The binder covers a largely helical face of the co-chaperone DjlA N-terminal domain-containing protein from Lentisphaerota. This surface combines an exposed pair of phenylalanines and a short loop with a stretch of aliphatic and acidic side chains.

The target sequence is: MQPFDAQRFYGEISLAVTAFFSLNDKESLLIVGDLLGCLAEEADVLAQHADTPATARYQLAYDNLATVAKKLQINELLAMLNRLAKCDSPAHTGERKRVINEILKQLDAARALHSF

The starting binder, a minibinder of 93 residues, is: EEEEREEEDEEEFDELYERLKAYVRAFLRKNIEFDEDNEEIYEEVLEEIVKEIFEENFKEGEPVRTSYNNALIYLLKNPDEILEEFLEKVKRR

Computed backbone of the complex, before any changes:
């Protein structure tokens, strides 16, 4: 996996908001923050259930993240989620946890950029 | 303490409800050409839809923000369904 650029990831999410909504600058900043929070919350659920990916709780969180990423064309997130989908067996638990941690790191980095 | 907590929850609910309404309106304005002569009808239908989204995604026993997050995810996951429902409700008016 290539090193991630938090500025680019944040910019991708910011552009997705602009494409989906007709908002002024203040409203756009507010929803970008809300969106990042929602995505991080769902990614936290993945982490909490990473040992049991077949559970309904994990699958719902994955579906929420994947559907939103697809609808908004958040390509870097979608790429990480596609990798995660390939980690569906007990033999893949280590890699599954690594990918989930990377998703969380990227969301945290984007949230840190947004806080400024 | 309980009274203070209830007031803070009500203020947060009102803020998040109005925030969701603004986002749904912004989504609709991006996808629908609004006729100025029908703005009252649009706002009435918008209010109905926002209330439905929030109520369907309300989670008892959780912070109000959890219900809001669920509602925002619903909007982002179901744009075509929301748009179709809006247009259908407007047509009935």
């Amino acid at each position: 996996m290539q090193p991630f650029d938090a500025q680019r990831f944040y910019g991708e999410i910011s552009l997705a908001v602009t494409a989906f909504f007709s908002l002024n600058d203040k409203e756009s900043l507010l929803i970008v923050g809300d969106l990042l929070g929602c995505l991080a919350e769902e990614a936290d659920v993945l982490a909490q259930h990473a040992d049991t990916p077949a559970t309904a709780r994990y699958q719902l969180a994955y579906d929420n993240l994947a559907t939103v990423a697809k609808k908004l064309q958040i390509n870097e997130l979608l790429a990480m989620l596609n990798r995660l989908a390939k980690c569906d067996s007990p033999a893949h638990t280590g890699e599954r946890k690594r990918v989930i941690n990377e998703i969380l790191k990227q969301l945290d980095a984007a949230r840190a950029l947004h806080s400024f | 303490e309980e009274e203070e907590r209830e007031e803070e929850d009500e203020e947060e609910f009102d803020e998040l409800y109005e925030r969701l309404k603004a986002y749904v309106r912004a989504f609709l304005r991006k996808n629908i050409e609004f006729d100025e002569d029908n703005e009252e009808i649009y706002e009435e239908v918008l209010e109905e839809i926002v209330k439905e989204i929030f109520e369907e995604n309300f989670k008892e026993g959780e912070p109000v923000r959890t219900s809001y997050n669920n509602a925002l995810i619903y909007l982002l996951k179901n744009p075509d369904e929301i748009l179709e429902e809006f247009l259908e409700k407007v047509k009935r008016r």

The binder's first helix lies along the target's T18 to L23 segment and reaches its L30, I31 and D34. The binder's third helix runs from target D34, C38 and E41 across to target D63 through L72. Every structure here is computed, and every effect on binding is a judgement from a predicted interface rather than a measurement. Each mutant is compared with the baseline, the best design up to that point, and all mutations are in the binder.

## Mutant 1: K30M and N69Y

What is modeled here is K30M with N69Y, and the pair appears to impair binding. Binder K30 lies along target A19 to S22 and hydrogen-bonds to the target's T18 backbone, whereas methionine, with no amine to offer, touches only target L23. Binder Y69 trades the asparagine's hydrogen bond to target E41 for one to E42 and adds contact with N64 and V68. The lost lysine interactions may outweigh this gain.

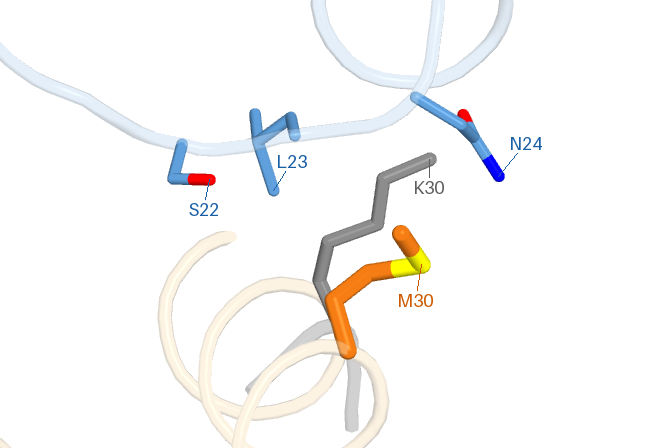
K30M near target S22, L23 and N24, with the old binder laid onto the new pose, the old side chain in gray, the new in orange and target residues in blue. These views use one predicted model apiece and draw its polar contacts as dashes; the text counts only contacts that most of the models share.

## Mutant 2: A26F and F27L

For the A26F/F27L variant, the interface is predicted to bind worse. Binder A26 sits close enough to target S22 for their backbones to hydrogen-bond. Phenylalanine reaches target E27 and I31 but gives up that bond, perhaps because its bulk holds the chains apart. Next door, leucine keeps target F21 but loses the F20 contact that the binder's F27 ring provides.

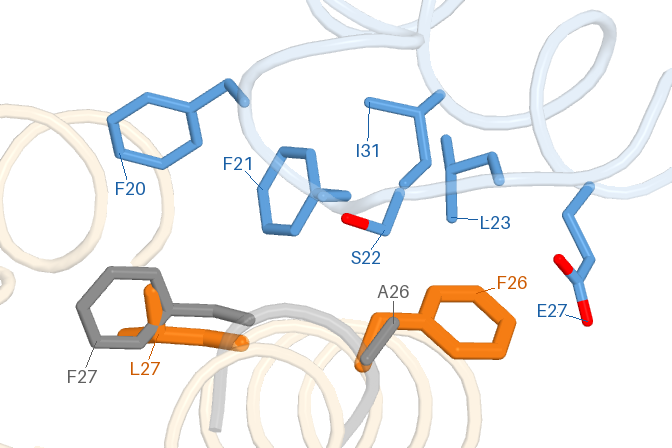
A26F and F27L with target F20 to L23, E27 and I31.

## Mutant 3: A26M and K30I

Set against the baseline, the A26M/K30I variant is far inferior in predicted binding. Binder M26 extends toward target E27 and I31, losing F21 and the backbone bond to S22. Binder I30 touches target F21 and S22 but cannot bond to T18. The first helix thus loses polar attachments that nonpolar contact apparently does not replace.

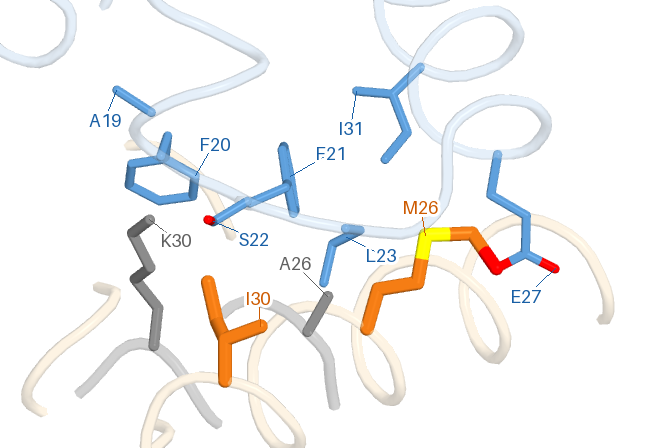
K30I and A26M with target A19 to L23, E27 and I31.

## Mutant 4: R19K and K30L

With R19K and K30L, predicted binding is greatly diminished. Binder K19 retains the arginine's salt bridge to target D34 but no longer rests against target L30. Binder L30 reaches only target F21, without the bond to T18. Each hydrophobic replacement of binder K30 so far accompanies a decline, suggesting that this site needs both a long chain and a polar tip.

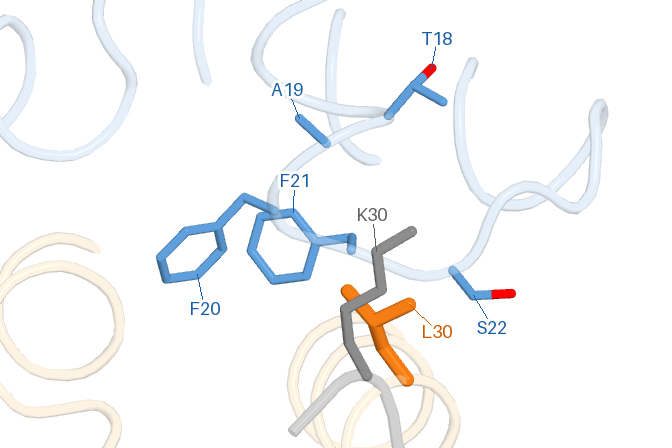
K30L with target T18 to S22.

## Mutant 5: A22L and N70Q

The computed effect of A22L and N70Q on binding is positive. Binder A22 only grazes target L23, while leucine settles against both L23 and E27. Binder N70 has no stable partner, but the longer glutamine hydrogen-bonds to target E42. Binder T66 also gains a bond to target E41. Both mutations fill underused positions, and either could account for the gain. This mutant becomes the baseline.

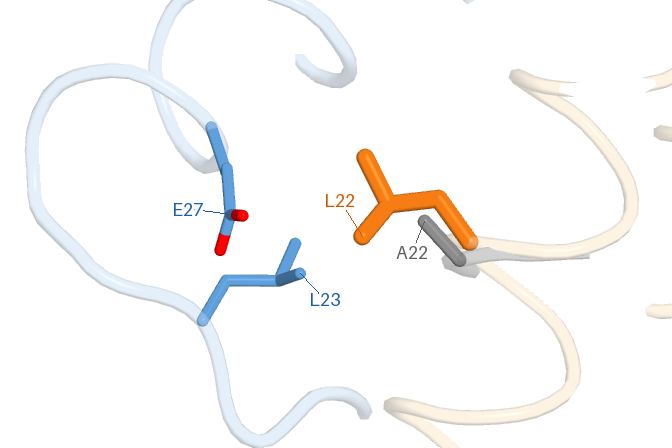
A22L with target L23 and E27.

## Mutant 6: F27M and L72E

Modeling F27M with L72E indicates severely impaired binding. Binder M27 loses target F20, keeping only F21. Binder E72 retains the leucine's contact with target D34 and adds L35, placing a carboxylate beside both another acid and a hydrophobic side chain, which is probably costly. The hydrogen bonds from binder Y23 to target D34 and from binder A26 to target S22 also disappear.

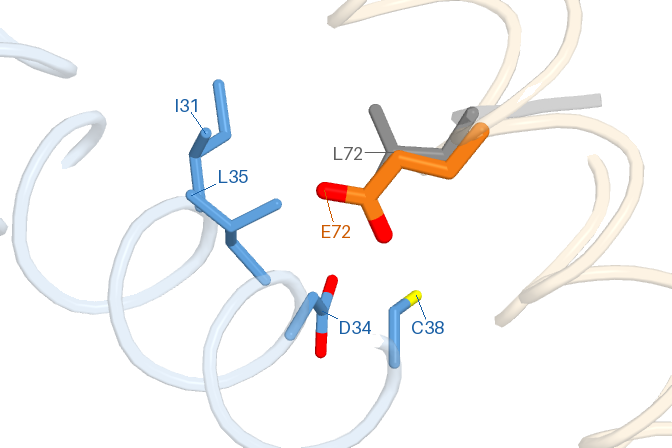
L72E with target I31, D34, L35 and C38.

## Mutant 7: L22R and L75P

The L22R/L75P interface is expected to bind much worse. Binder R22 abandons the leucine's contacts with target L23 and E27, forming no lasting salt bridge despite the nearby acid. Binder P75 loses target F20 and F21, and proline may also distort the third helix. The binder's hydrogen bonds to the target's T18 and S22 backbones are lost as well.

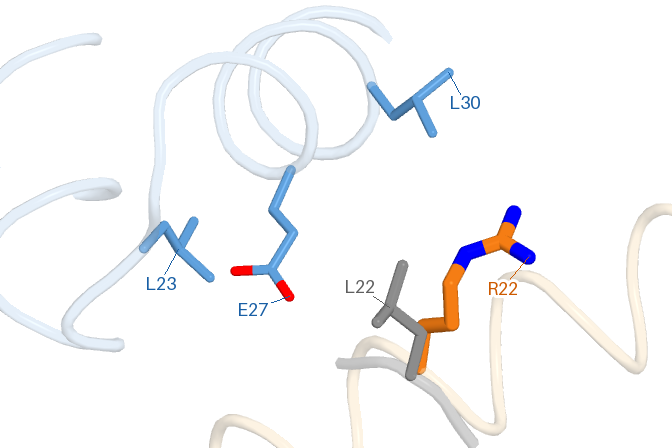
L22R with target L23, E27 and L30.

## Mutant 8: A26H and F27V

Compared with the baseline, A26H with F27V gives inferior predicted binding. Binder H26 hydrogen-bonds to target E27 and the F21 backbone, but forfeits the alanine's bond to S22. Valine, like leucine and methionine before it at binder position 27, fails to reach target F20. The new polar bonds seem insufficient to offset these losses.

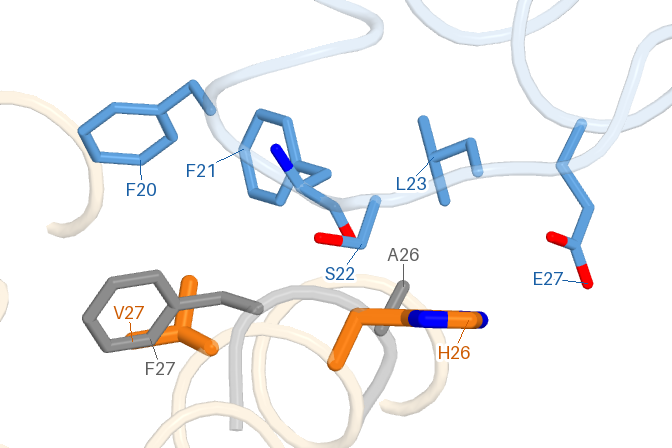
A26H and F27V with target F20 to L23 and E27.

## Mutant 9: R19K and L22I

The mutant carrying R19K and L22I shows diminished binding in the model. Binder K19 again keeps the salt bridge to target D34 while losing target L30. Binder I22, branched closer to the backbone than leucine, keeps target E27 but misses L23. Both substitutions are conservative, yet each removes a hydrophobic contact, a plausible source of the decline.

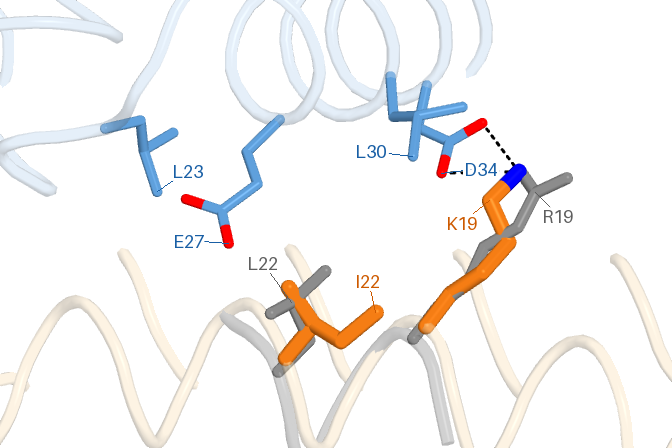
R19K and L22I with target L23, E27, L30 and D34.

## Mutant 10: L72A and L76F

The predicted effect of L72A and L76F is neutral. Shortening binder L72 removes its contact with target D34 and leaves only a glancing approach to C38. Binder F76 keeps the leucine's hydrophobic partners, target F20, F21, V68 and L72, and adds L35. The larger ring may compensate for the smaller neighbor. The baseline is retained.

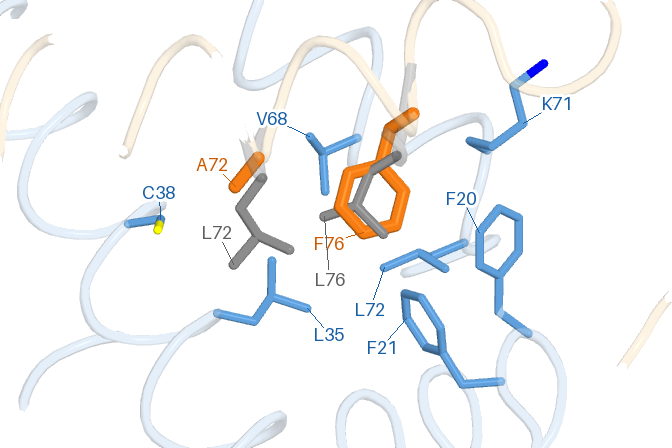
L76F and L72A with target F20, F21, L35, C38, V68, K71 and L72.

## Mutant 11: R19Q and Y68F

When R19Q and Y68F are modeled together, binding appears essentially unaffected. Binder Q19 replaces the salt bridge to target D34 with a hydrogen bond and loses target L30. Binder F68 stays against target D34 without the tyrosine's hydrogen bond. This acid therefore seems not to need every polar partner, and the loss of target L30 alone is unlikely to explain the R19K results. The baseline stands.

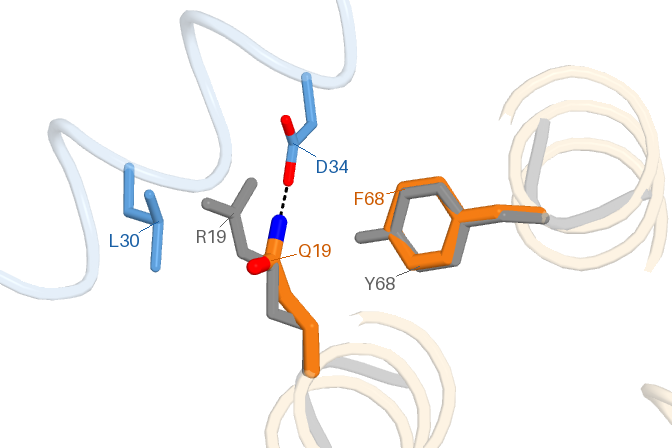
R19Q and Y68F with target L30 and D34.

## Mutant 12: A26F and I73Y

For the A26F/I73Y variant, the interface is predicted to bind far worse. Binder F26 again loses the backbone bond to target S22, and binder L22 is parted from target L23 and E27. Binder Y73 exchanges the isoleucine's packing against target C38 for a bond to its backbone, and reaches V68. Enlarging both helices' contact residues at once may keep the binder from seating closely.

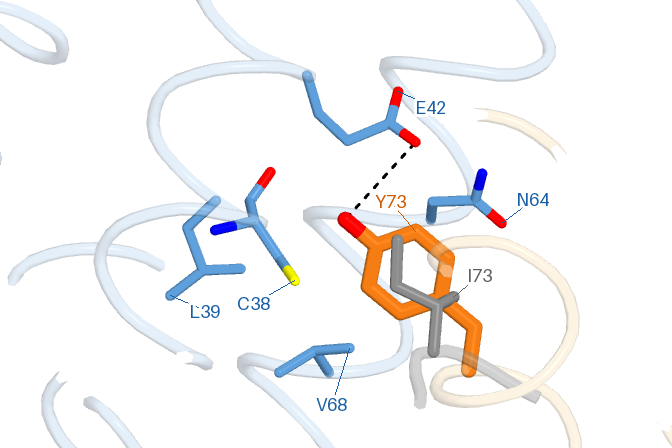
I73Y with target C38, L39, E42, N64 and V68.

## Mutant 13: R19K and A26L

Against the baseline, the computed binding of R19K with A26L is inferior. Binder K19 keeps target D34 and loses target L30, as before. Binder L26 preserves the backbone bond to target S22 but shifts its contact from L23 to E27, while binder L22 loses target L23 and binder Y23 loses its bond to target I31. Crowding at position 26 may therefore matter even when the S22 bond survives.

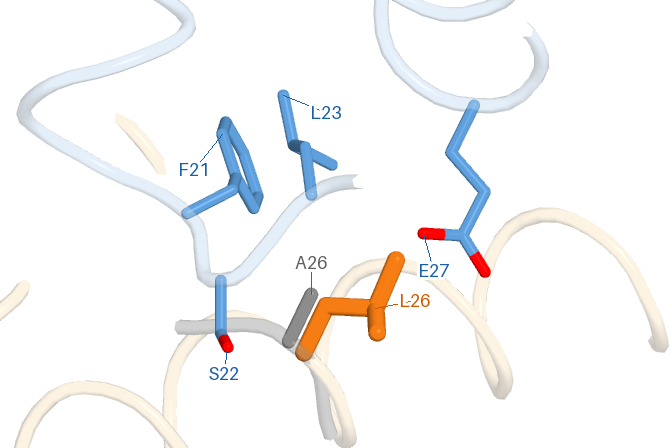
A26L with target F21, S22, L23 and E27.

## Mutant 14: A26G and Y68F

With A26G and Y68F, predicted binding is enhanced. Glycine sheds the alanine's packing against target F21 to L23 but keeps the backbone bond to S22. Binder F68 remains against target D34 without a hydrogen bond, and binder Y23 and L72 gain contact with target D34 and C38, respectively. Since Y68F brings no gain alongside R19Q, a closer fit allowed by glycine is a plausible cause, though neither mutation is tested alone. Both enter the new baseline.

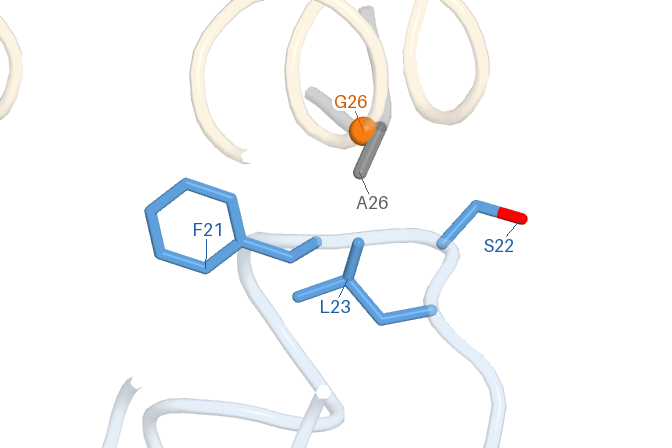
A26G with target F21, S22 and L23.

## Mutant 15: R19H and R29K

The modeled effect of R19H and R29K is neutral. Binder H19 keeps the arginine's contact with target L30 and engages target D34 through a hydrogen bond instead of a salt bridge. Binder position 29 only brushes target S22 with either side chain. Histidine seems an adequate substitute, but the baseline is unchanged.

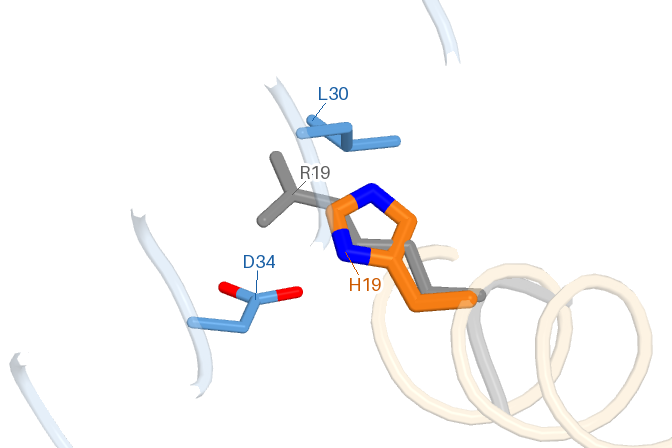
R19H with target L30 and D34.

## Mutant 16: R19H and L75F

Here the model pairs R19H with L75F, and binding appears largely unaffected. Binder H19 again touches target L30 and bonds to D34. Binder F75 meets target F21, as leucine does, while binder L76 loses that contact. The ring seems to redistribute hydrophobic packing without extending it, and neither mutation is adopted.

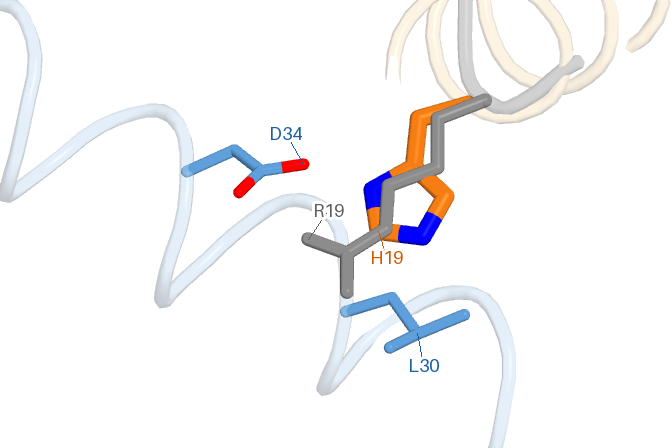
R19H beside target L30 and D34.

## Mutant 17: Y23H and D80E

For Y23H with D80E, the interface is predicted to bind about as well as before. Binder H23 keeps the tyrosine's hydrogen bond to target D34 and its packing against I31, but loses the I31 backbone bond and swaps target L30 for F21. Binder E80 forms a salt bridge to target K71 that aspartate does not. These changes may cancel, or an exposed salt bridge may simply add little. The baseline remains.

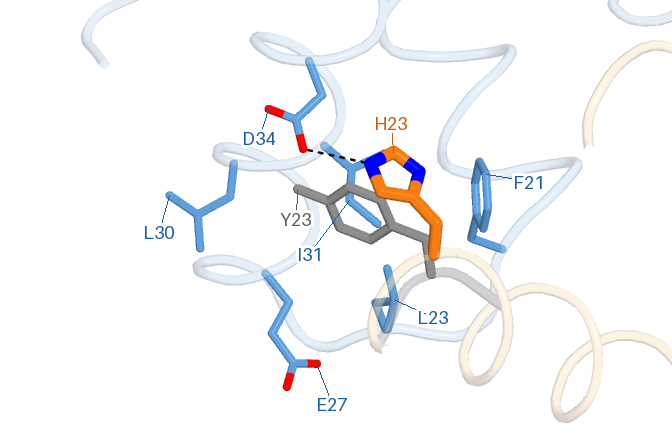
Y23H with target F21, L23, E27, L30, I31 and D34.

## Mutant 18: Y23H and I73L

Set against the baseline, the Y23H/I73L variant is indistinguishable in predicted binding. Binder H23 makes the same contacts as in the preceding mutant, and binder L73 keeps the isoleucine's partners, target C38, E42 and N64. Both replacements appear tolerated, though neither is carried forward.

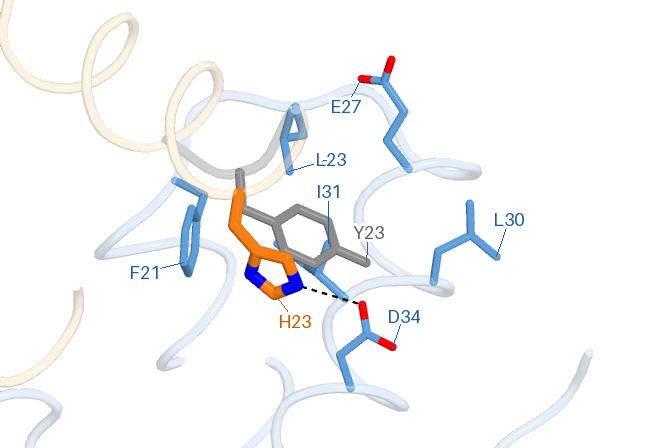
Y23H among target F21, L23, E27, L30, I31 and D34.

## The resulting design

The best design is mutant 14, which carries A22L, A26G, Y68F and N70Q. Its interface is confidently predicted, and it is expected to bind better than the starting design.

Its sequence is: EEEEREEEDEEEFDELYERLKLYVRGFLRKNIEFDEDNEEIYEEVLEEIVKEIFEENFKEGEPVRTSFNQALIYLLKNPDEILEEFLEKVKRR

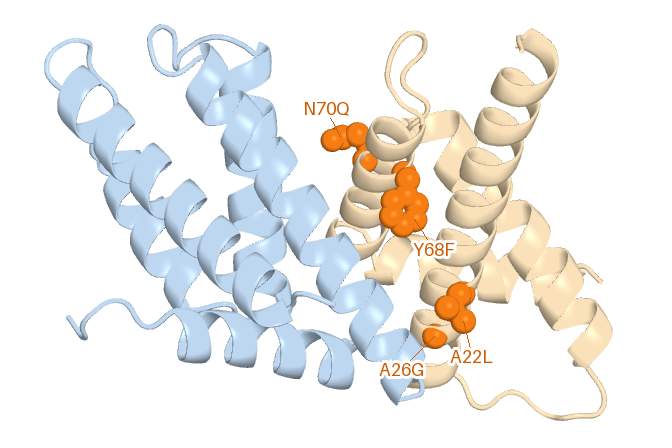
The whole final complex, with the target in pale blue, the binder in pale orange and side chains that differ from the start as orange spheres.

## What the target wants from a binder

Because the mutations come in pairs, preferences at single positions are inferences. Along the target's T18 to L23 segment, the predictions favor a close approach: glycine or alanine at binder position 26, lysine at 30 to bond to the T18 backbone, and leucine at 22 to cover L23 and E27. Target F20 and F21 are best served by binder F27, supported by leucine or phenylalanine at binder positions 75 and 76.

Around target D34, the predictions favor hydrogen-bond donors: arginine, histidine or glutamine at binder position 19, and tyrosine or histidine at 23. Binder R65 supplies a salt bridge, and binder position 68 can do without its hydroxyl. Further along, the favored design places isoleucine or leucine at binder position 73 against target C38, with binder T66, N69 and Q70 bonding to target E41 and E42 and binder K77 pairing with target D63.

The predictions disfavor bulk at binder position 26, nonaromatic replacements at 27 and hydrophobic ones at 30. Lysine at binder position 19 also appears only in mutants predicted to bind worse. On the evidence of one mutant each, arginine or isoleucine at 22, tyrosine at 69 or 73, glutamate at 72 and proline at 75 are also best avoided in the binder.